# Mutating a nanobody against a response regulator receiver domain

The starting design is a 119-residue nanobody for which modelling finds no reliable placement on its target, a response regulator receiver domain-containing protein from Ekhidna. All structures and outcomes here are computed: variants are judged by scoring a predicted interface, not by experiment.

Target sequence: MKKRIVLIDDDKQTNFLNKLTIERSNVVDEVVIFSSPLEALDYLNKRPDEEKGSLILLDINMPVMDGWEFLRLYATKNQNKAVDKVVMLTSSIDPRDQKLAEENVLVSDLKFKPLSLRMINEIVKLLLK

Starting nanobody: ELQLVESGGGLVQAGGSLTVSCAASGFISGVDFEGWSRQAPGKERELVAAISRGGTTYYADTVKGRFTISRDNAKNTLYLQMNSLKPEDTAMYYCAKLVITEDGIDIYWGQGTQVTVSG

Computed backbone of the complex, before any changes:
């Protein structure tokens, strides 16, 4: 079984650092990165069946389409949405984001950026459930 | 104790080239990537270029195609070759080494070298 992370964040520097952390953890087989939420949505909607069931790390604070709007659009077009595991990423404490994460059945967790090795080890376990 | 010393900065005309270097002395284990950041007066520090332990590179969009990062492991020295320099590249250039840890990141900075692009 291939363990895959889909990393969605408009900040290319953040994507580079998070990719390095994920690779350092050595607990996943593949990292797919998007700096455009529209491109990420297109990829997720067109995935072959063998690529479904990914861990999606989704930044909340993106211009034009934030992570919550992305998730809403993702949910309308993905019949297998319960197969993917979504973890929201944030750079700041906002009680509204905490509440939205707790209320959204698609969201498995909320983590603060930047990713750490401990965080990666914790969230990859979501793929084993 | 790790010490990072940048050198090679100076005054250069627009369109010119310059190489800055960063010599490391002392010990640090587990360096995951090394890089160059810059800070112009009144602006935030910006990552310009980086290279990972495995050789993967990053460049800011503003310097892509003009700047090249490289490492000489035998000399424990990091380089930034800067071509086609623009006045907008004027800044203090800082070398950094980064260690990814269980709970975050540790960053080790040099004191910087000034690059000034005139014209």
């Amino acid at each position: 079984m291939k363990k895959r992370i889909v990393l969605i964040d408009d900040d290319k520097q953040t994507n580079f650092l998070n990719k390095l952390t994920i690779e350092r953890s050595n607990v996943v087989d593949e990292v797919v990165i998007f700096s455009s939420p529209l491109e990420a949505l297109d990829y997720l909607n067109k995935r072959p069946d063998e690529e479904k069931g990914s861990l999606i790390l989704l930044d909340i604070n993106m211009p034009v389409m934030d992570g919550w709007e992305f998730l809403r659009l993702y949910a309308t077009k993905n019949q297998n949405k319960a197969v993917d595991k979504v973890v929201m990423l944030t750079s700041s404490i906002d009680p509204r984001d905490q509440k939205l994460a707790e209320e959204n059945v698609l969201v498995s967790d909320l983590k603060f950026k930047p990713l750490s090795l401990r965080m990666i080890n914790e969230i990859v376990k979501l793929l084993l459930k | 104790e790790l010490q990072l010393v940048e050198s090679g900065g100076g005054l250069v005309q627009a369109g010119g080239s310059l190489t800055v270097s960063c010599a490391a002395s002392g010990f640090i284990s587990g360096v995951d990537f090394e890089g160059w950041s810059r800070q112009a007066p009144g602006k935030e520090r910006e990552l310009v270029a980086a290279i990972s332990r495995g050789g993967t590179t990053y460049y800011a969009d503003t310097v892509k195609g003009r700047f090249t990062i490289s490492r000489d492991n035998a000399k424990n020295t990091l380089y930034l070759q800067m071509n086609s320099l623009k006045p907008e590249d004027t800044a203090m250039y800082y070398c950094a080494k980064l260690v990814i840890t269980e709970d975050g990141i540790d960053i080790y900075w040099g004191q910087g070298t000034q690059v000034t692009v005139s014209g």

Residues are numbered sequentially along each chain, not by an antibody scheme. Each variant is made from, and compared with, the working design, the best nanobody so far.

1. Asp103Trp, in CDR3, is predicted to be harmful. A large aromatic side chain replaces a small acid, but neither version has a dependable pose, so contacts cannot explain the difference.

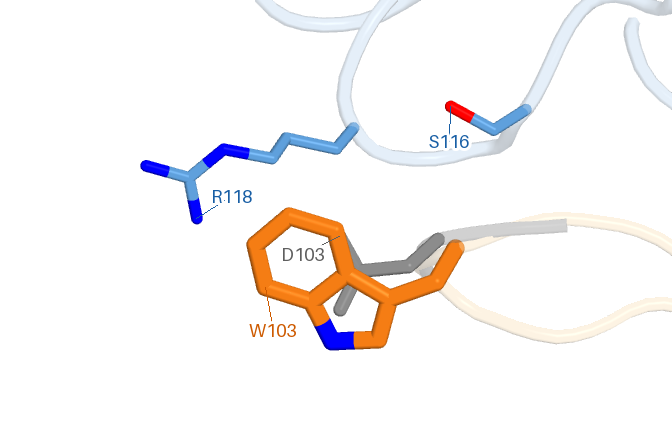
Asp103Trp near target Ser116 and Arg118, with the old side chain gray, the new one orange and target residues blue. These views use one predicted model apiece and draw its polar contacts as dashes; the text follows the consensus of the predictions, so the two can differ.

2. Tyr58Ala + Ile107Thr, in CDR2 and CDR3, greatly improves predicted binding. The nanobody now takes a defined position, with Ala58 against target Phe16, while Thr107 makes no lasting contact. Either mutation, or both, could be responsible, and both enter the working design.

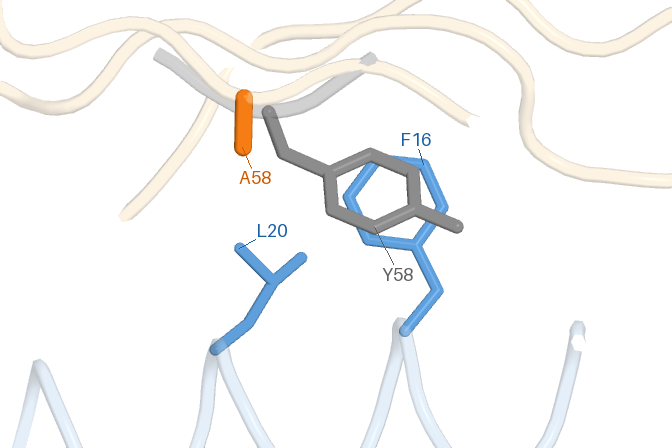
Tyr58Ala with target Phe16 and Leu20, the old binder superimposed on the new pose.

3. Ala58Met gives a poorer predicted binder. Methionine keeps the contact with target Phe16 and also reaches Gln13, but other contacts rearrange. Binder Leu47 trades target Phe16 for Gln13, and binder Phe33 gains packing while Asp32 and Glu46 lose theirs. The flexible chain may disturb more than it adds, and alanine stays.

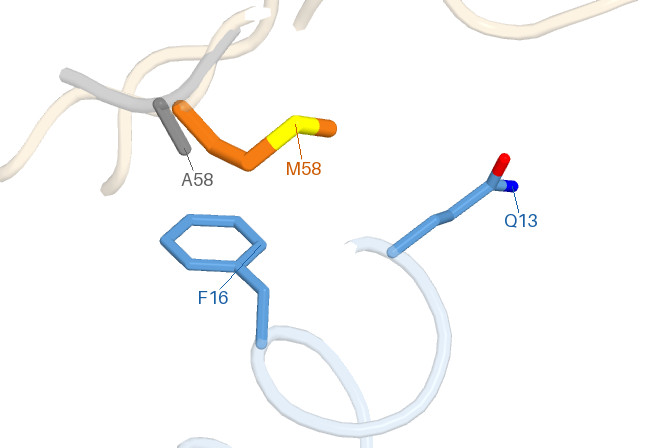
Ala58Met with target Gln13 and Phe16, the old binder superimposed on the new pose.

4. With Phe33Ile + Thr101Tyr + Glu102Trp, predicted affinity decreases sharply. Previously, Phe33 of CDR1 rested on target Leu20, while Thr101 and Glu102 of CDR3 formed main-chain hydrogen bonds with target Leu117 and Arg118. The variant cannot be placed reliably. Two bulky rings might disrupt that backbone pairing, though losing the CDR1 ring could also matter.

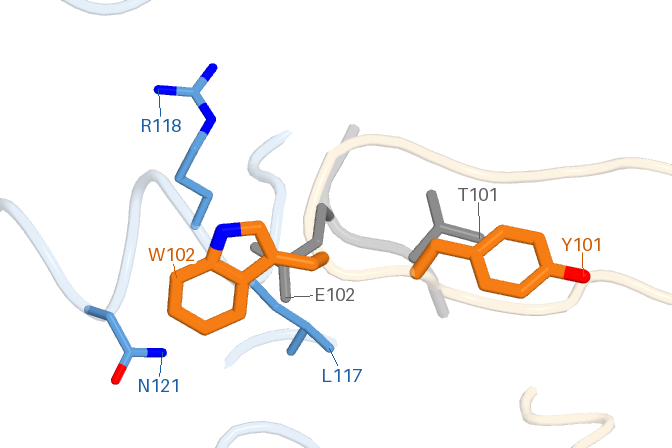
Glu102Trp and Thr101Tyr with target Leu117, Arg118 and Asn121.

5. Glu102Asn leaves predicted binding essentially unchanged. Asparagine retains the backbone hydrogen bond to target Ser116 and the packing against Arg118, but loses glutamate's hydrogen bonds to that arginine's main chain. Those bonds appear dispensable here. The working design keeps Glu102.

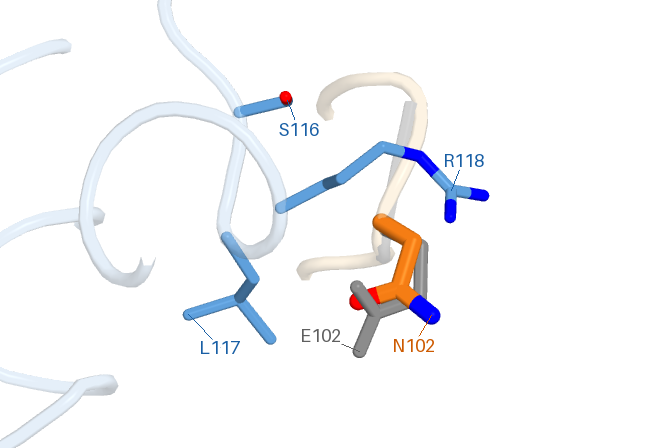
Glu102Asn beside target Ser116, Leu117 and Arg118.

6. Ala58Glu + Ile100Leu is inferior by the score. The nanobody shifts: residue 58 leaves target Phe16 for Val64, and residue 100, in CDR3, gives up target Leu20, Thr21, Arg24 and Leu117 to graze Thr76. Binder Thr101 also loses its backbone pairing. A charge beside the phenyl ring or altered branching at 100 could each unsettle the site.

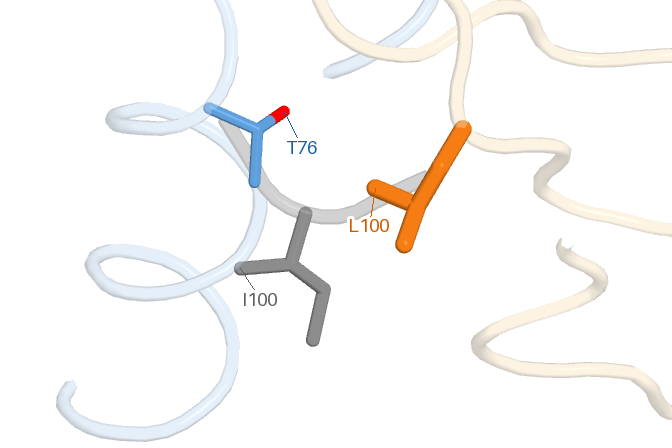
Ile100Leu with target Thr76, the old binder superimposed on the new pose.

7. Leu98Gly, in CDR3, is predicted to be helpful. Leucine only brushed target Leu17 and Leu20, and glycine has no persistent contact. The pose adjusts, however, bringing binder Phe33, Leu47 and Ala50 against target Leu17, Gln13 and Phe16, respectively, at the cost of some earlier packing. Removing the side chain may let the nanobody settle better on this helix. Gly98 is carried forward.

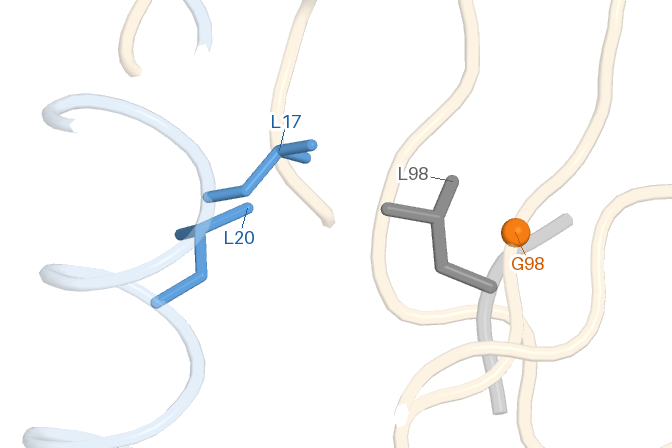
Leu98Gly with target Leu17 and Leu20.

8. Gly54Ser is predicted to be harmless. Neither residue at this CDR2 position engages the target consistently, which probably explains the lack of effect. Gly54 is retained.

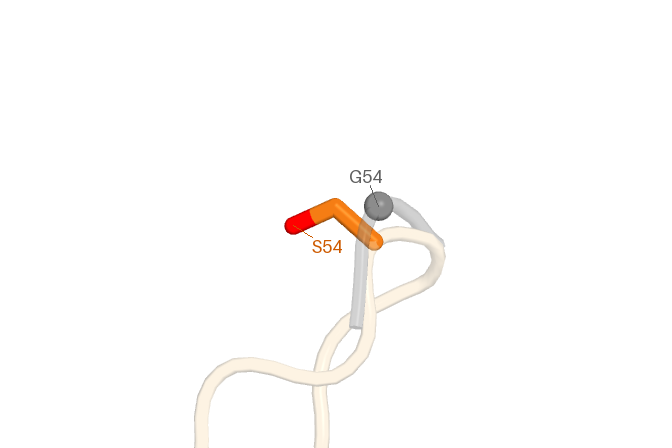
Gly54Ser, with no target residue near enough to draw.

9. Asp32Arg + Ala58Thr + Glu102Ala makes a far poorer predicted binder, with no trustworthy pose. Asp32 of CDR1 had formed a salt bridge with target Arg24, so arginine would plausibly turn attraction into repulsion. The other mutations alter residues that met target Phe16, Ser116 and Arg118, so the charge reversal cannot be singled out.

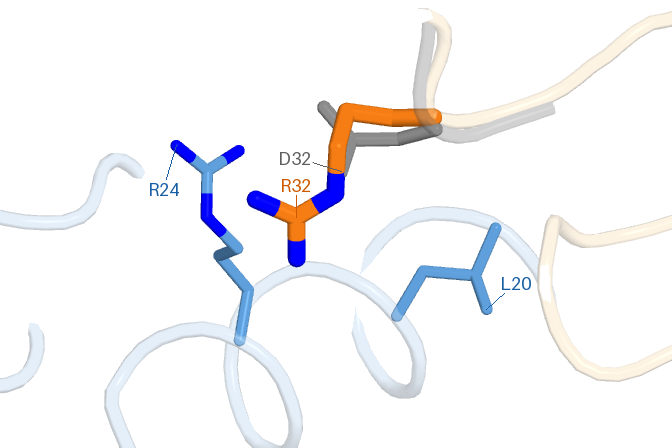
Asp32Arg with target Leu20 and Arg24, the variant superimposed on the earlier pose.

10. Ile51Met + Ile100Val + Gly104Leu strongly reduces predicted binding. Binder positions 51 and 104 remain at the fringe of the interface. The shorter Val100 keeps target Thr21 and Leu117 but no longer reaches Leu20. Binder Ser52 also loses target Leu20, and binder Thr101 its bond to target Leu117. Poorer hydrophobic coverage is a possible cause, though the three effects are not separated.

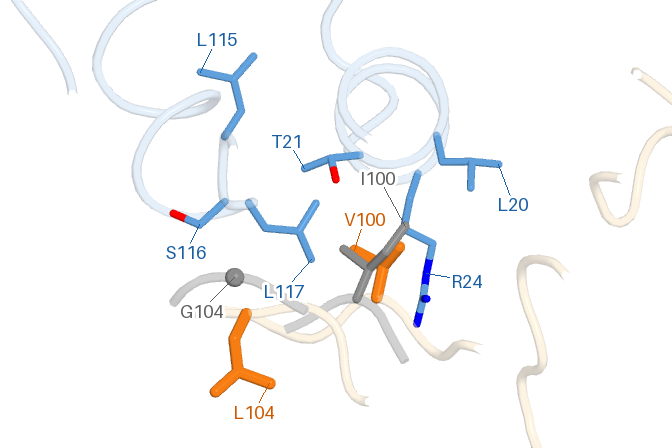
Ile100Val and Gly104Leu with target Leu20, Thr21, Arg24, Leu115, Ser116 and Leu117.

11. For Thr56Asp + Ile100Leu + Thr107Ile, predicted affinity decreases. In CDR2, Thr56 only skimmed target Phe16; aspartate gains a salt bridge with target Lys19, perhaps offset by the neighbouring target acid Glu23. Leu100 contacts target Leu20 and Arg24 but misses Thr21 and Leu117, suggesting that isoleucine's shape fits better. Binder residue 107 still has no stable contact.

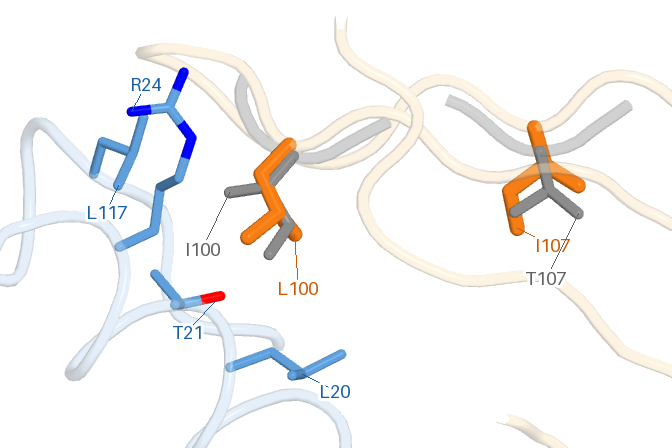
Ile100Leu and Thr107Ile with target Leu20, Thr21, Arg24 and Leu117.

12. Ser29Pro + Thr56Ser + Ala58Phe is superior by the score. Where alanine met only target Phe16, the phenyl ring lies across Lys12, Gln13 and Phe16. Pro29, in CDR1, has no regular partner, and Ser56 remains marginal. The broader packing is the likeliest benefit, although it is not tested alone and binder Leu47 and Ile100 lose backbone hydrogen bonds. All three mutations join the working design.

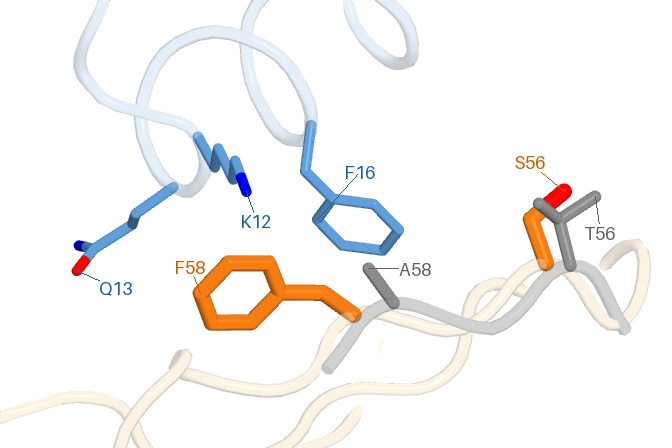
Ala58Phe and Thr56Ser with target Lys12, Gln13 and Phe16.

13. Thr101Ile reduces predicted binding. Threonine's backbone was hydrogen-bonded to that of target Leu117, which isoleucine scarcely reaches. Binder Glu102 takes over that pairing but loses hydrogen bonding to target Ser116 and part of that to Arg118. A side chain can apparently influence how a loop aligns even when the main chain makes the contact.

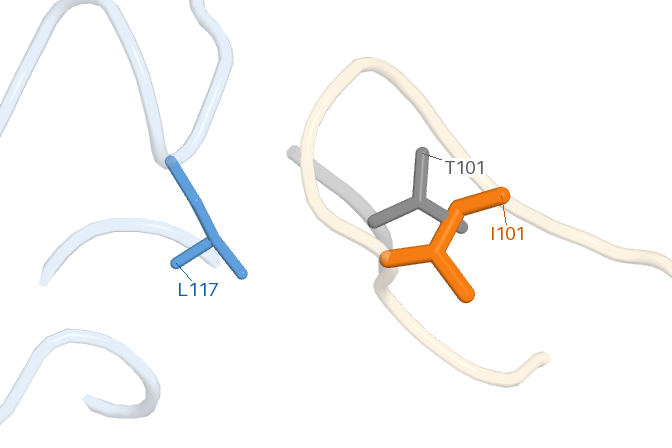
Thr101Ile beside target Leu117.

14. Phe58Asn + Gly98Leu is predicted to be very harmful. The pose moves, and Asn58 leaves target Lys12 and Gln13, lying against Phe16 and Leu20 and hydrogen-bonding to Lys19 and Glu23. Leu98 makes only glancing contact with target Leu20. The packing that binder Phe33, Leu47 and Ala50 gained with glycine disappears, and the new polar bonds evidently do not compensate.

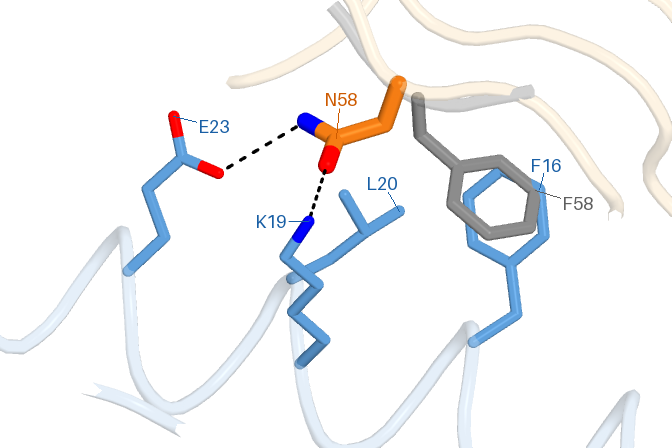
Phe58Asn with target Phe16, Lys19, Leu20 and Glu23, the old binder superimposed on the new pose.

15. Phe58Asn + Ile105Val yields a poorer predicted binder. Valine preserves the CDR3 contact with target Leu17, whereas Asn58 holds target Phe16 but loses Lys12 and Gln13, pointing to the missing ring. The decline is milder than in variant 14, which suggests that restoring Leu98 added to the damage there.

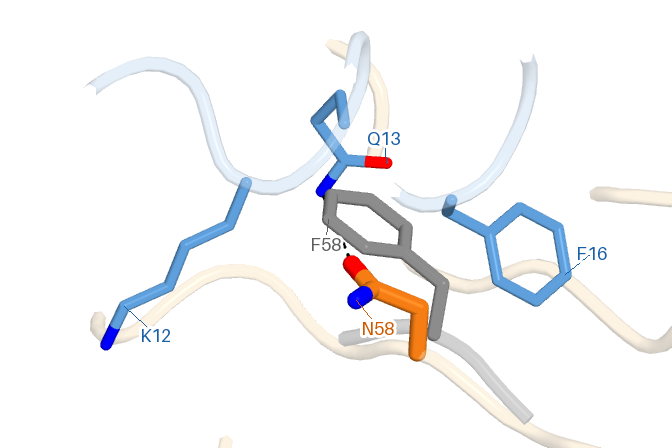
Phe58Asn with target Lys12, Gln13 and Phe16.

16. After Asp103Tyr, predicted affinity is about the same. A salt bridge with target Arg118 gives way to a hydrogen bond and packing against the same residue. Arginine pairs well with both acids and aromatic rings, so the exchange may be an even one. Asp103 stays.

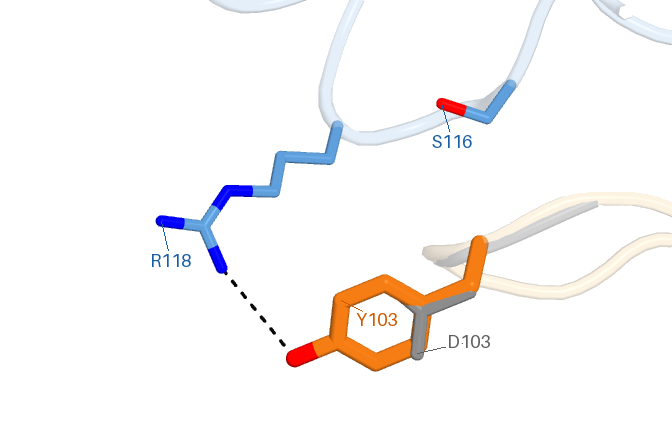
Asp103Tyr with target Ser116 and Arg118.

17. Phe58Tyr is neutral by the score. Tyrosine covers target Lys12, Gln13 and Phe16 as phenylalanine does, while binder Lys64 comes near the like charge of target Lys12. The starting residue is thus acceptable in this background, a warning against reading variant 2 as a rejection of tyrosine. Phe58 is kept.

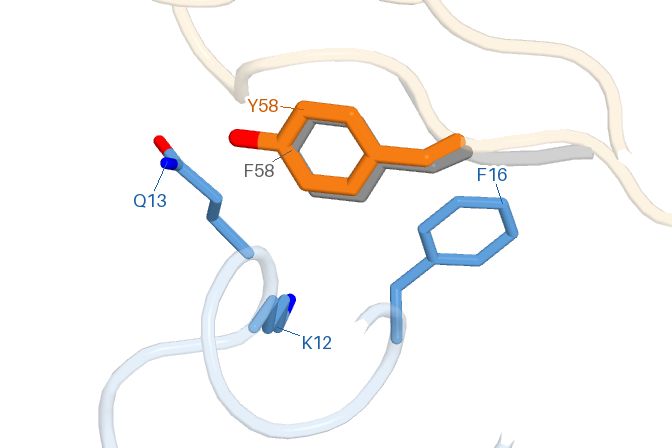
Phe58Tyr with target Lys12, Gln13 and Phe16.

18. Ser52Tyr + Thr57Leu + Ile100Asn greatly reduces predicted binding. The nanobody adopts a different pose. Residue 52 leaves target Leu20 to hydrogen-bond with the backbone of target Ser91, and residue 57 loses its light touch on target Phe16. Asn100 lies against target Lys111 and Phe112. A polar amide probably suits isoleucine's largely nonpolar site badly, although the larger CDR2 residues may contribute.

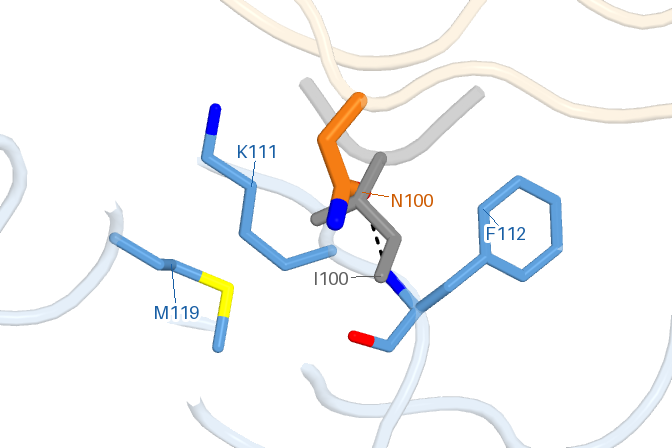
Ile100Asn with target Lys111, Phe112 and Met119, the old binder superimposed on the new pose.

The best design overall is variant 12, which differs from the start by Ser29Pro + Thr56Ser + Tyr58Phe + Leu98Gly + Ile107Thr. It is a far better predicted binder than the starting nanobody, with a confidently modelled interface.

Final nanobody: ELQLVESGGGLVQAGGSLTVSCAASGFIPGVDFEGWSRQAPGKERELVAAISRGGSTFYADTVKGRFTISRDNAKNTLYLQMNSLKPEDTAMYYCAKGVITEDGIDTYWGQGTQVTVSG

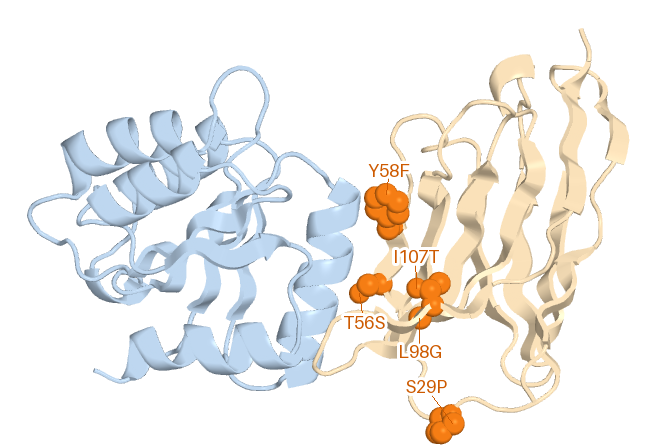
The final complex, with the target pale blue, the binder pale orange and side chains that differ from the start as orange spheres.

The predictions favor a binder that covers the target's helical face around Phe16, Leu17 and Leu20 with mostly nonpolar groups. Binder position 58 does best with phenylalanine or tyrosine, spanning target Lys12, Gln13 and Phe16. Isoleucine at 100 links target Leu20, Thr21 and Arg24 with Leu117; every replacement fares worse, though always alongside other mutations. Binder Phe33, Leu47, Ala50, Ser52 and Ile105 complete the packing, and glycine is preferred to leucine at 98, seemingly because it leaves room.

Around this patch, the models pair binder Asp32, Asp61 and Asp103 with target Arg24, Lys12 and Arg118, respectively, and run the backbone of binder Thr101 and Glu102 along target residues 116 to 118. They tolerate asparagine at 102 and tyrosine at 103. They disfavor methionine at 58 and isoleucine at 101 and, on the less direct evidence of combined mutations, nonaromatic polar residues at 58, a positive charge at 32 and paired bulky rings at 101 and 102.